The target is a TfoX N-terminal domain-containing protein from Tersicoccus.

Target sequence: MDVEALVTQLAVDLQGEGVTTGEAFGGSGLFVAGHPFACLNGDTMAFRLGRNTAAARDALALEGSGDFSPAGDGVVETGWVAVPVEQVSEWNRLAEAALRNVRG

Starting nanobody, numbered sequentially rather than by an antibody scheme: QVQLVESGGGLVQAGGSLRLSCAASGSISSRYVMGWYRQAPGKQRELVATIFSTGFILYADSVKGRFTISRDNAKNTVYLQMNSLKPEDTAVYYCRHTSLLSGTSASYWGQGTQVTVSS

Co-folded model of the target and the binder:
């Protein structure tokens, strides 16, 4: 699955919001004001939705979604939800939700 | 509020072709994602191809170059042209429509259509 092309498209769609690309957790990430709010890890995209937020609970309810462990060693990044490519239809709205979470 | 009707499945020899159709009706949002998924017996359902209302398209690596997703906006119909079919393409194929609404989404699934590829 060539999900890198989708990350590029998301960055273009959100560039009017000050979104840029960069490396986060060893993969392609989306940034605003120097803060990462989404990133790729294999065929999974992680979104910085915040700890115990309604957006995080919504994302965790998506089949196959769970805690984000970027190194794959069980160490979890608090406030991030990993969402598999099988839920790619949700990624645009989750990126927008993560952007809102980081901006406040 | 979205109904999906799938068609085009069947039995085909390896190397053959099939064209799947997914006609959507009801309250169709201007922002949506439509796609094809498949599930073989004993396996998890996997993404095959998606098309965004913007025209962006994504394929699974296993089908890239063999399958083509396309859309007829006048008919609210998405197609999957499947060429060079292999026995490992045997599965029930499902259409999914996801409407993107302000701050939320709604997903709908078709009934599934069987594709069987014999050697």
């Amino acid at each position: 699955m060539d999900v890198e092309a989708l990350v590029t498209q998301l960055a273009v769609d959100l560039q009017g919001e000050g979104v840029t690309t960069g490396e986060a957790f060893g993969g392609s990430g989306l940034f605003v004001a120097g803060h990462p709010f989404a990133c790729l890890n294999g065929d999974t995209m992680a979104f910085r939705l915040g700890r115990n937020t309604a957006a995080a609970r919504d994302a965790l309810a998506l089949e196959g979604s769970g805690d984000f462990s970027p190194a794959g060693d069980g160490v979890v990044e608090t406030g991030w939800v990993a969402v598999p490519v099988e839920q790619v239809s949700e990624w645009n709205r989750l990126a927008e939700a993560a952007l809102r979470n980081v901006r406040g | 509020q979205v109904q999906l009707v799938e068609s085009g499945g069947g039995l085909v020899q390896a190397g053959g072709s099939l064209r799947l159709s997914c006609a959507a009706s009801g309250s169709i949002s201007s922002r949506y994602v439509m796609g094809w998924y498949r599930q073989a017996p004993g396996k998890q359902r996997e993404l095959v191809a998606t098309i965004f209302s913007t025209g962006f398209i994504l394929y699974a690596d296993s089908v890239k170059g063999r399958f083509t997703i396309s859309r007829d906006n006048a008919k609210n119909t998405v197609y999957l042209q499947m060429n060079s079919l292999k026995p490992e393409d045997t599965a029930v194929y499902y259409c999914r429509h996801t409407s993107l609404l302000s701050g939320t989404s709604a997903s709908y699934w078709g009934q599934g259509t069987q594709v069987t590829v014999s050697s």

All structures and binding effects described here are computed predictions that have not been tested by experiment.

Design 1 introduces T50I, R96N, T98S and S105E into the starting nanobody, the initial template. In CDR3, Arg96 forms a salt bridge with target Glu90 and hydrogen bonds with target Gln87 and the Glu86 backbone. Thr98 hydrogen-bonds to target Ser89 and Ser105 to target Glu90 and Arg93, while Thr50 in CDR2 grazes target Val88. Predicted affinity decreases sharply, and the complex cannot be modeled reliably. Removing a positive charge and adding a negative one near target Glu90 is a plausible cause, although the four mutations are not separated.

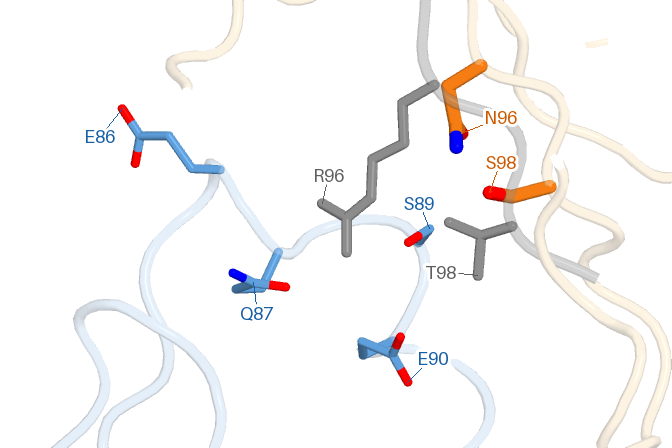
R96N and T98S beside target Glu86, Gln87, Ser89 and Glu90, with old side chains in gray, new ones in orange and target residues in blue. The close-ups each come from a single predicted structure, whose polar contacts are dashed; the text goes by what most predictions agree on, which may be fewer bonds.

Design 2 combines V33S with R96Q. Val33 in CDR1 rests against target Ser89, next to the target residues held by Arg96. The pair is predicted to be severely damaging, and no dependable binding mode emerges. Glutamine can donate hydrogen bonds but cannot form a salt bridge, and serine offers less packing surface than valine, so either could contribute.

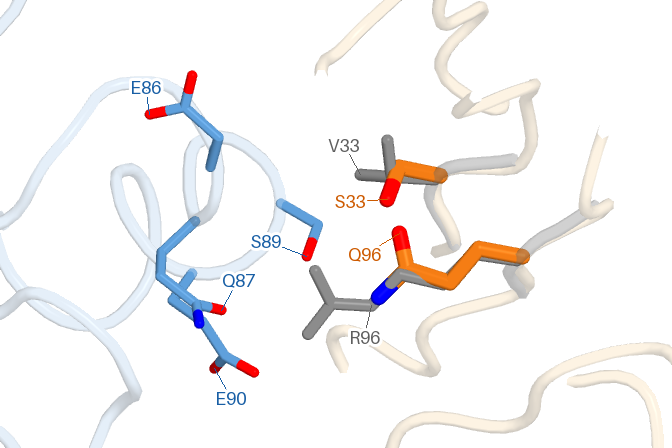
R96Q and V33S laid onto the template's pose, with target Glu86, Gln87, Ser89 and Glu90.

Design 3 carries I57L in CDR2 and G103D in CDR3, where neither original residue has a stable contact with the target. It is a better predicted binder and becomes the template. Leu57 still makes no lasting contact, whereas Asp103 forms a salt bridge with target Arg100. The charge pair may contribute, but so may indirect effects, such as a stiffer loop once glycine is replaced.

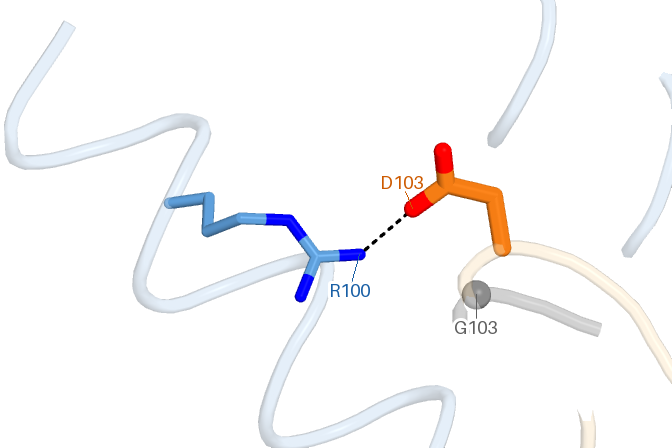
G103D with target Arg100.

Design 4 makes the single mutation D103M, replacing the partner of target Arg100. This is predicted to be tolerated, with no clear change, and the template keeps aspartate. Met103 only brushes target Arg93. The salt bridge therefore appears dispensable, as exposed charge pairs often are when water competes for both partners.

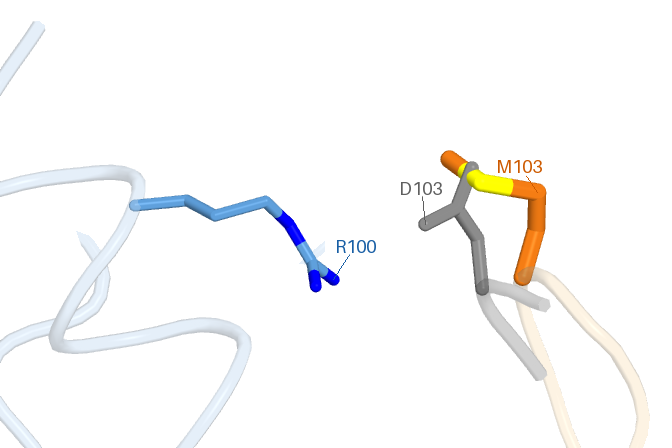
D103M with target Arg100.

Design 5 introduces T54N at a CDR2 position that has no persistent target contact. Predicted affinity increases, and the mutation is carried forward. Asn54 hydrogen-bonds to target Asp13, and the binder's Phe52 gains packing against target Val88. The amide reaches farther than the threonine hydroxyl, which may let it engage the carboxylate and settle the loop.

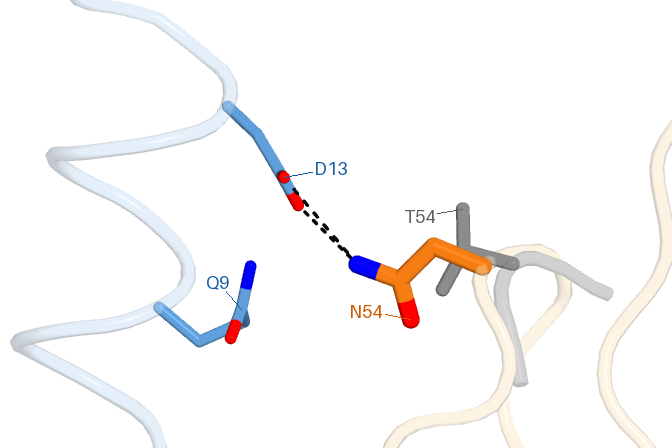
T54N with target Gln9 and Asp13.

Design 6 combines F52L, F56P, L58I and T104A. The three CDR2 residues cover a largely nonpolar target patch: Phe52 contacts Leu6 and Val88, Phe56 contacts Ala5, Leu6 and Gln9, and Leu58 contacts Met1, Asp2 and Val88. Thr104 in CDR3 lightly touches target Asp58 and Arg93. The set is expected to hurt binding greatly. Leu52 retains only target Leu6, Pro56 only Gln9, and Ile58 meets Asp2 and Leu6. These residues and the binder's Thr50 all lose their packing against target Val88 or never reach it, suggesting that the smaller or reshaped side chains cover the patch poorly.

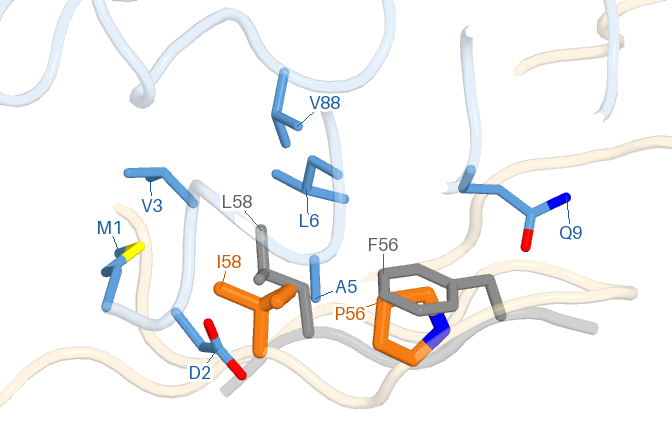
L58I and F56P with target Met1, Asp2, Val3, Ala5, Leu6, Gln9 and Val88.

Design 7 carries V33I, L57Q, S99T and T104S. Val33 lies against target Ser89, Thr104 has only marginal contacts, and Leu57 and Ser99 have no steady ones. The result is a poorer predicted binder. Ile33 still meets target Ser89, while the binder's Phe52 gains target Asn92 and its framework Tyr37 loses packing against target Glu86. These small shifts do not clearly explain the decline.

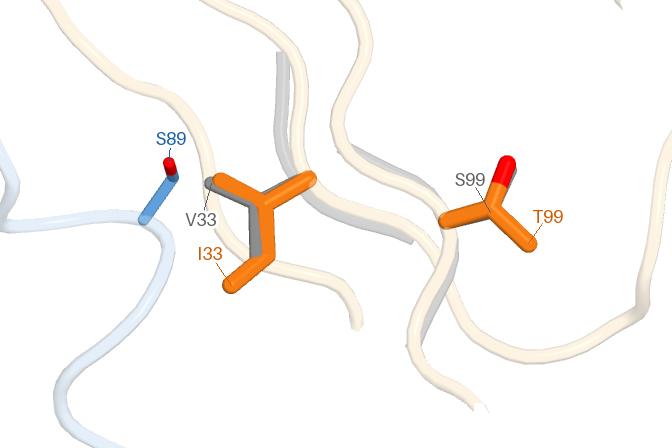
V33I and S99T with target Ser89.

Design 8 makes R96Y alone, exchanging the arginine that binds target Glu86, Gln87 and Glu90. The mutation is predicted to be highly damaging, and the nanobody can no longer be placed with confidence. Here the loss belongs to position 96. A rigid, neutral ring probably cannot substitute for a flexible, positive side chain that donates several hydrogen bonds at once.

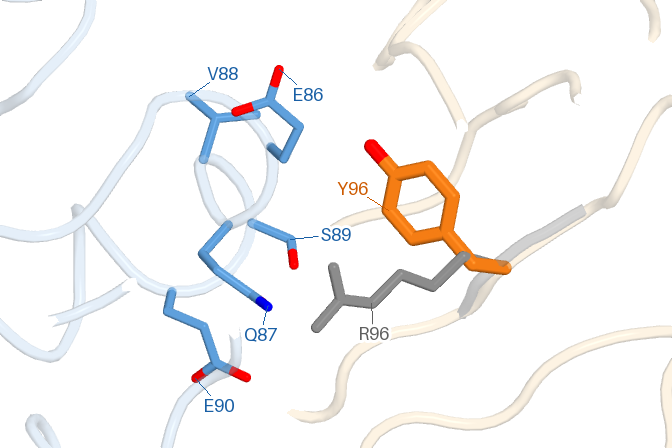
R96Y laid onto the template's pose, with target Glu86, Gln87, Val88, Ser89 and Glu90.

Design 9 pairs V33W with L100F. Val33 contacts target Ser89, and Leu100 in CDR3 skims target Ser89 and Arg93. Predicted affinity decreases steeply, with no trustworthy model of the complex. Both mutations add aromatic bulk near the same small serine, so crowding is a reasonable inference.

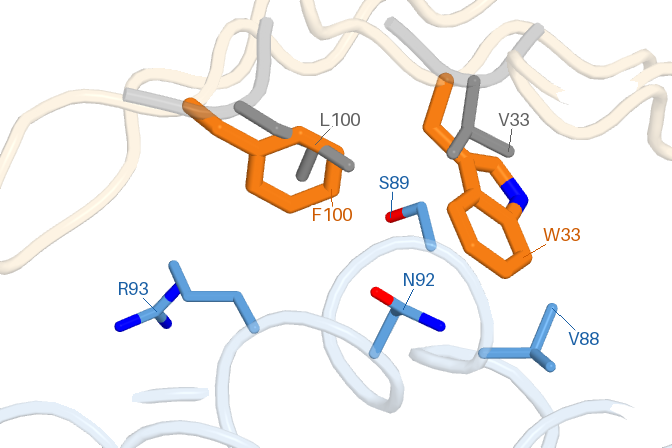
V33W and L100F with target Val88, Ser89, Asn92 and Arg93.

Design 10 introduces V33L and D103E. Val33 sits on target Ser89, and Asp103 only just reaches target Arg100 in the current template. This is a much poorer predicted binder. Leu33 keeps its contact, and Glu103 has no stable partner. The binder's Leu58 gains target Leu6 and its Arg96 bonds to target Ser89, but Thr50 and Phe52 leave target Val88, and Asn54 releases target Asp13. Since position 103 accepts methionine, the likelier cause is that the longer leucine displaces the neighboring CDR2.

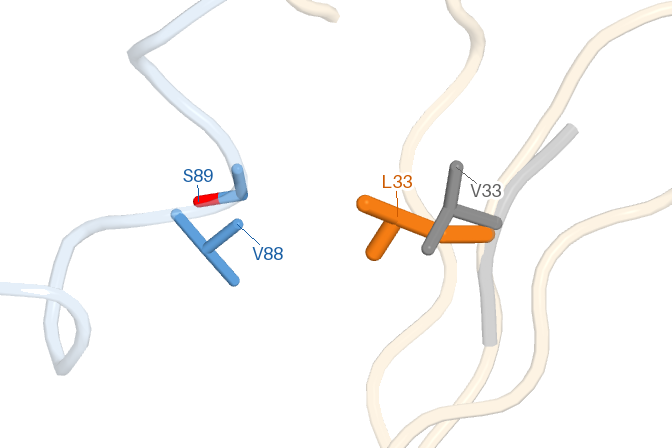
V33L with target Val88 and Ser89, with the old binder laid onto the new pose.

Design 11 applies L57Q and T104S. Leu57 has no regular target contact, and Thr104 grazes target Asp58 and Arg93. Predicted affinity is essentially unchanged, and the template stays. Gln57 remains unengaged, and Ser104 still brushes target Arg93. Both mutations also occur in design 7, so the decline there probably involves V33I, S99T or both.

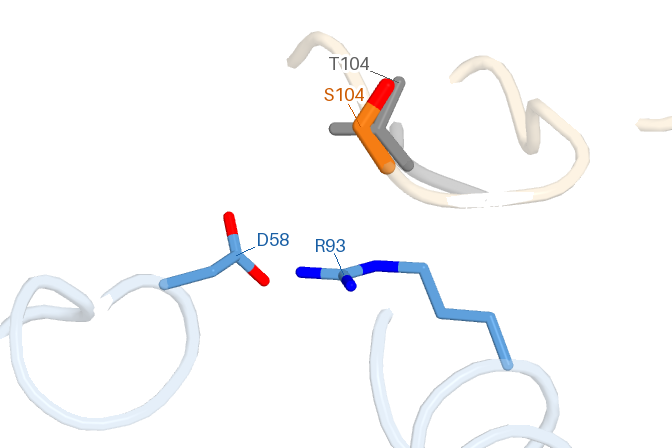
T104S with target Asp58 and Arg93.

Design 12 combines S30D with F56V. Ser30 in CDR1 makes no consistent contact, while Phe56 spans target Ala5, Leu6 and Gln9. The combination is expected to hurt binding. Val56 reaches only target Gln9, Asp30 finds no partner, and the binder's Asn54 loses its bond to target Asp13. Valine is probably too short to cover the helix surface beneath the ring, although an effect of the added charge is not excluded.

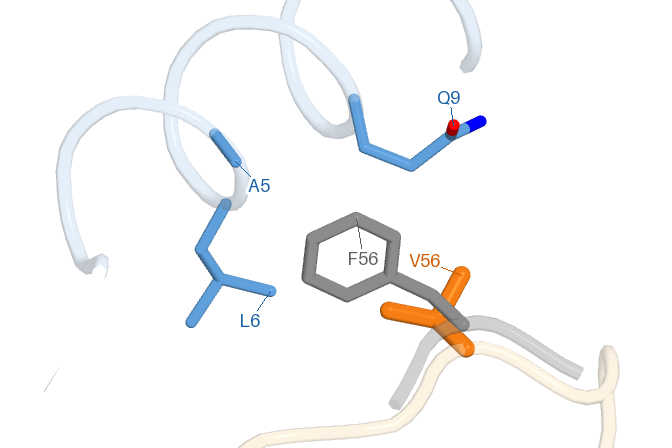
F56V with target Ala5, Leu6 and Gln9.

Design 13 carries L58I and S105R. Leu58 contacts target Met1, Asp2 and Val88, and Ser105 hydrogen-bonds to target Glu90 and Arg93. A large decrease in affinity is predicted. Ile58 trades target Asp2 for Leu6. Arg105 loses the serine's hydrogen bonds and pairs with target Glu96, while the binder's Arg31 switches from that glutamate to target Asp13. Thr50 and Phe52 also lose target Val88. The interface appears to shift, and its new contacts evidently do not compensate for the old ones.

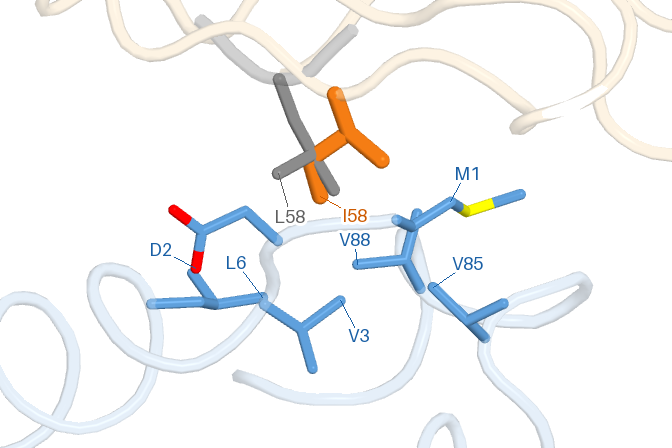
L58I with target Met1, Asp2, Val3, Leu6, Val85 and Val88.

Design 14 pairs N54A with F56M. Asn54 bonds to target Asp13, and Phe56 lies over target Ala5, Leu6 and Gln9. Predicted affinity decreases. Met56 preserves the ring's partners, but Ala54 has no stable contact, and the binder's Tyr37 loses packing against target Glu86. Loss of the polar group at position 54 may be responsible, as may a looser fit of methionine than phenylalanine.

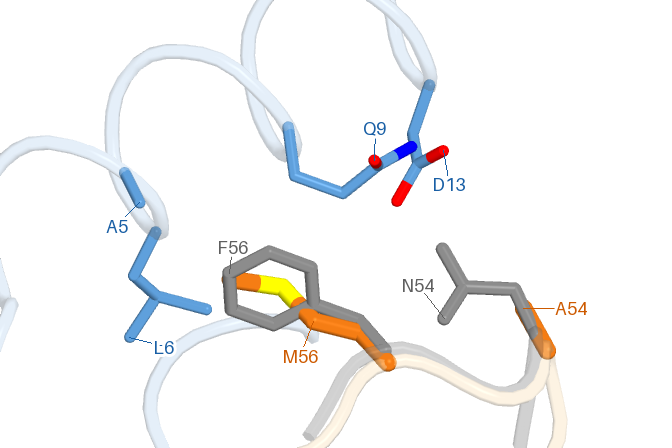
F56M and N54A with target Ala5, Leu6, Gln9 and Asp13.

Design 15 makes the single mutation R96H, at the residue linking target Glu86, Gln87 and Glu90. It is expected to hurt binding severely, and the modeled placement becomes unreliable. Histidine is shorter than arginine and mostly uncharged at neutral pH, so it likely supplies neither the reach nor the charge this acidic site favors.

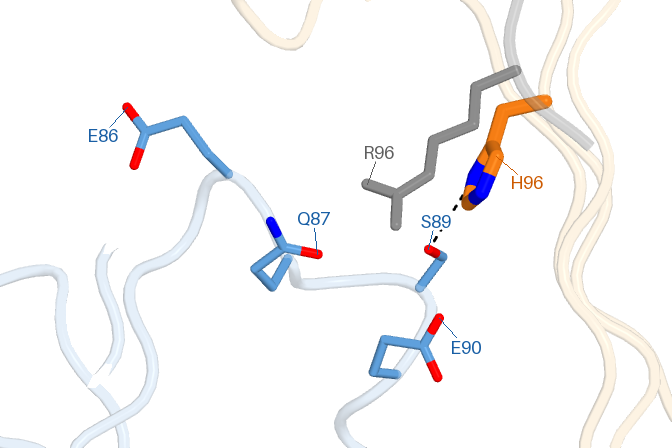
R96H with target Glu86, Gln87, Ser89 and Glu90.

Design 16 introduces N54S, S99D, L101S and S107N. Asn54 bonds to target Asp13. In CDR3, Ser99 and Leu101 lack steady contacts, and Ser107 lightly touches target Glu90. The set is predicted to be advantageous and forms the new template. Asn107 hydrogen-bonds to target Glu90, Ser54 only grazes target Gln9 and Asp13, and Asp99 and Ser101 remain unengaged. The binder's Asp103 gains a backbone hydrogen bond with target Arg93, and Ser105 exchanges that arginine for a backbone hydrogen bond with target Asp58. A better-seated CDR3 may outweigh the lost bond at position 54 and reduced packing by Tyr37, but no single mutation can be credited.

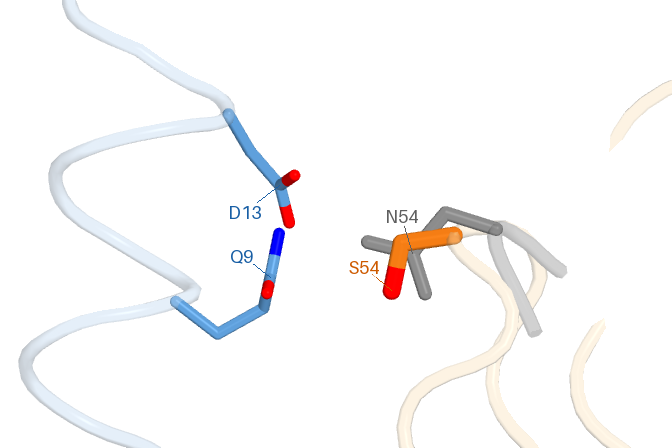
N54S with target Gln9 and Asp13.

Design 17 combines R31P with F52I. Arg31 in CDR1 forms a salt bridge with target Glu96, and Phe52 contacts target Leu6 and Val88. The pair is predicted to be strongly damaging, leaving no well-defined complex. Proline removes the charge and constrains the backbone, and isoleucine is smaller than the ring it replaces, so either could underlie the loss.

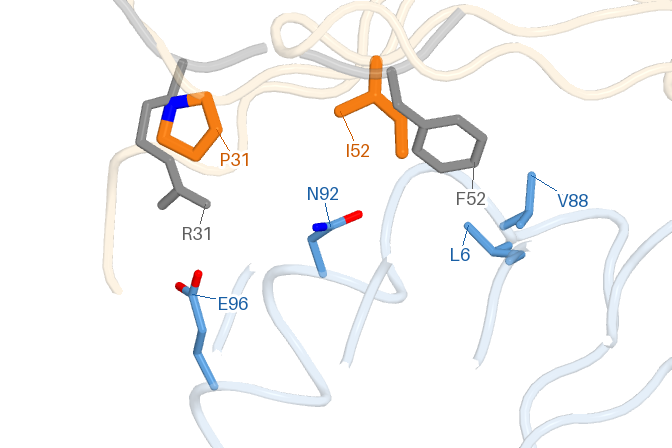
F52I and R31P laid onto the template's pose, with target Leu6, Val88, Asn92 and Glu96.

Design 18 applies S54N, D99S, D103G and N107S, each a return to an earlier residue. Ser54 skims target Gln9 and Asp13, Asp99 has no steady partner, Asp103 binds target Arg93 and Arg100, and Asn107 bonds to target Glu90. It is a poorer predicted binder. Asn54 regains target Asp13, but Gly103 and Ser107 keep only faint contacts, and Ser105 returns from target Asp58 to Arg93. The CDR3 arrangement thus seems to matter more than the bond at position 54.

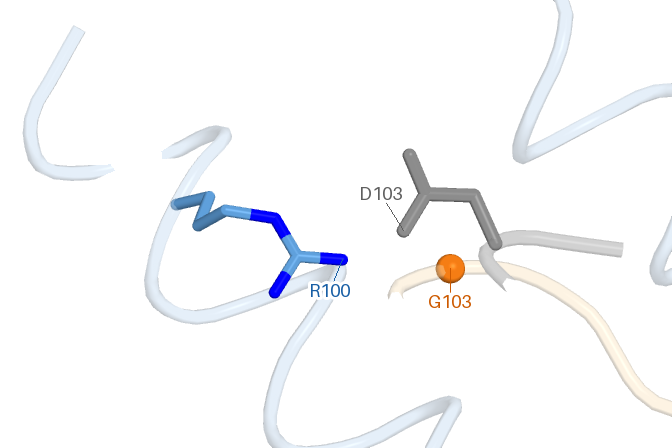
D103G with target Arg100.

Design 19 pairs R96Q with T104Y. Arg96 holds target Glu86, Gln87 and Glu90, while Thr104 is at the fringe of target Asp58 and Arg93. Predicted affinity decreases greatly. Gln96 merely brushes target Ser89, and Tyr104 does the same at target Arg93. The binder's Leu100 and Ser105 gain contacts, but Thr50 and Phe52 lose target Val88, and Asp103 loses its backbone bond. Loss of the arginine's network is the likely main cause, in line with the single mutations at position 96.

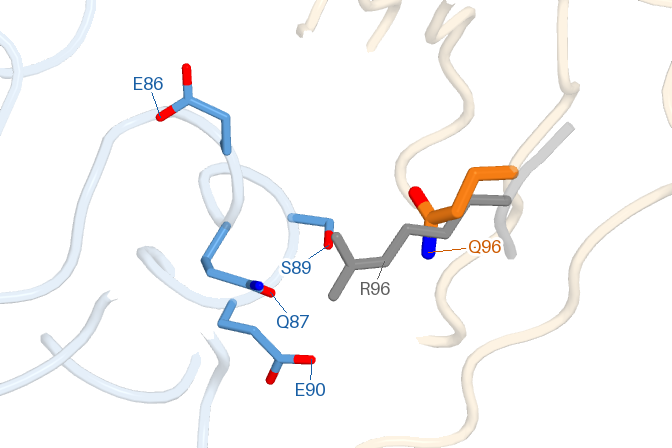
R96Q with target Glu86, Gln87, Ser89 and Glu90.

Design 16 is the best overall and a much better predicted binder than the starting nanobody, with a confidently modeled interface. It differs from the start by T54S, I57L, S99D, L101S, G103D and S107N.

Final sequence: QVQLVESGGGLVQAGGSLRLSCAASGSISSRYVMGWYRQAPGKQRELVATIFSSGFLLYADSVKGRFTISRDNAKNTVYLQMNSLKPEDTAVYYCRHTDLSSDTSANYWGQGTQVTVSS

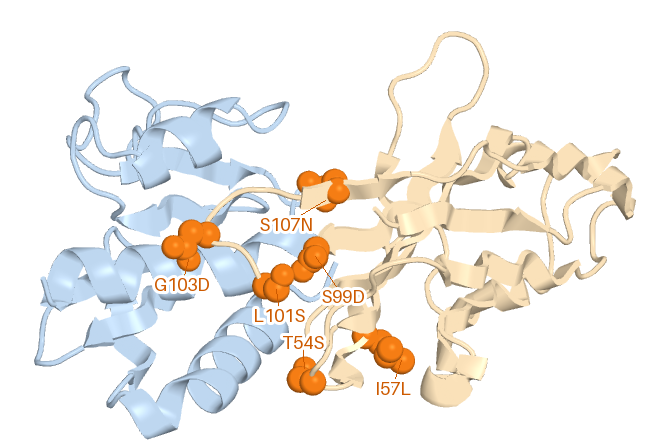
The whole final complex, with the target in pale blue, the binder in pale orange and side chains that differ from the start as orange spheres.

The predictions favor, above all, a long, positive side chain at binder position 96, where arginine engages target Glu90, Gln87 and the Glu86 backbone. They also favor Phe52, Phe56 and Leu58, supported by Thr50, over the target patch around Ala5, Leu6 and Val88, and a compact valine at position 33 against target Ser89, though that evidence comes from combined mutations. The best design also keeps Arg31 against target Glu96, Thr98 against target Ser89, and framework Tyr37, Leu47 and Asp61 against target Glu86, Val85 and Met1.

The predicted gains come from the edges of this core. Small polar residues at binder positions 103, 105 and 107 suit target Asp58, Glu90, Arg93 and Arg100, although the salt bridge from position 103 appears optional. Position 54 accommodates asparagine or serine near target Asp13, and positions 57 and 104 accept some variation. The models argue against replacing Arg96, shrinking or reshaping the CDR2 hydrophobic residues, changing the size of Val33, and placing a long, charged side chain at position 105.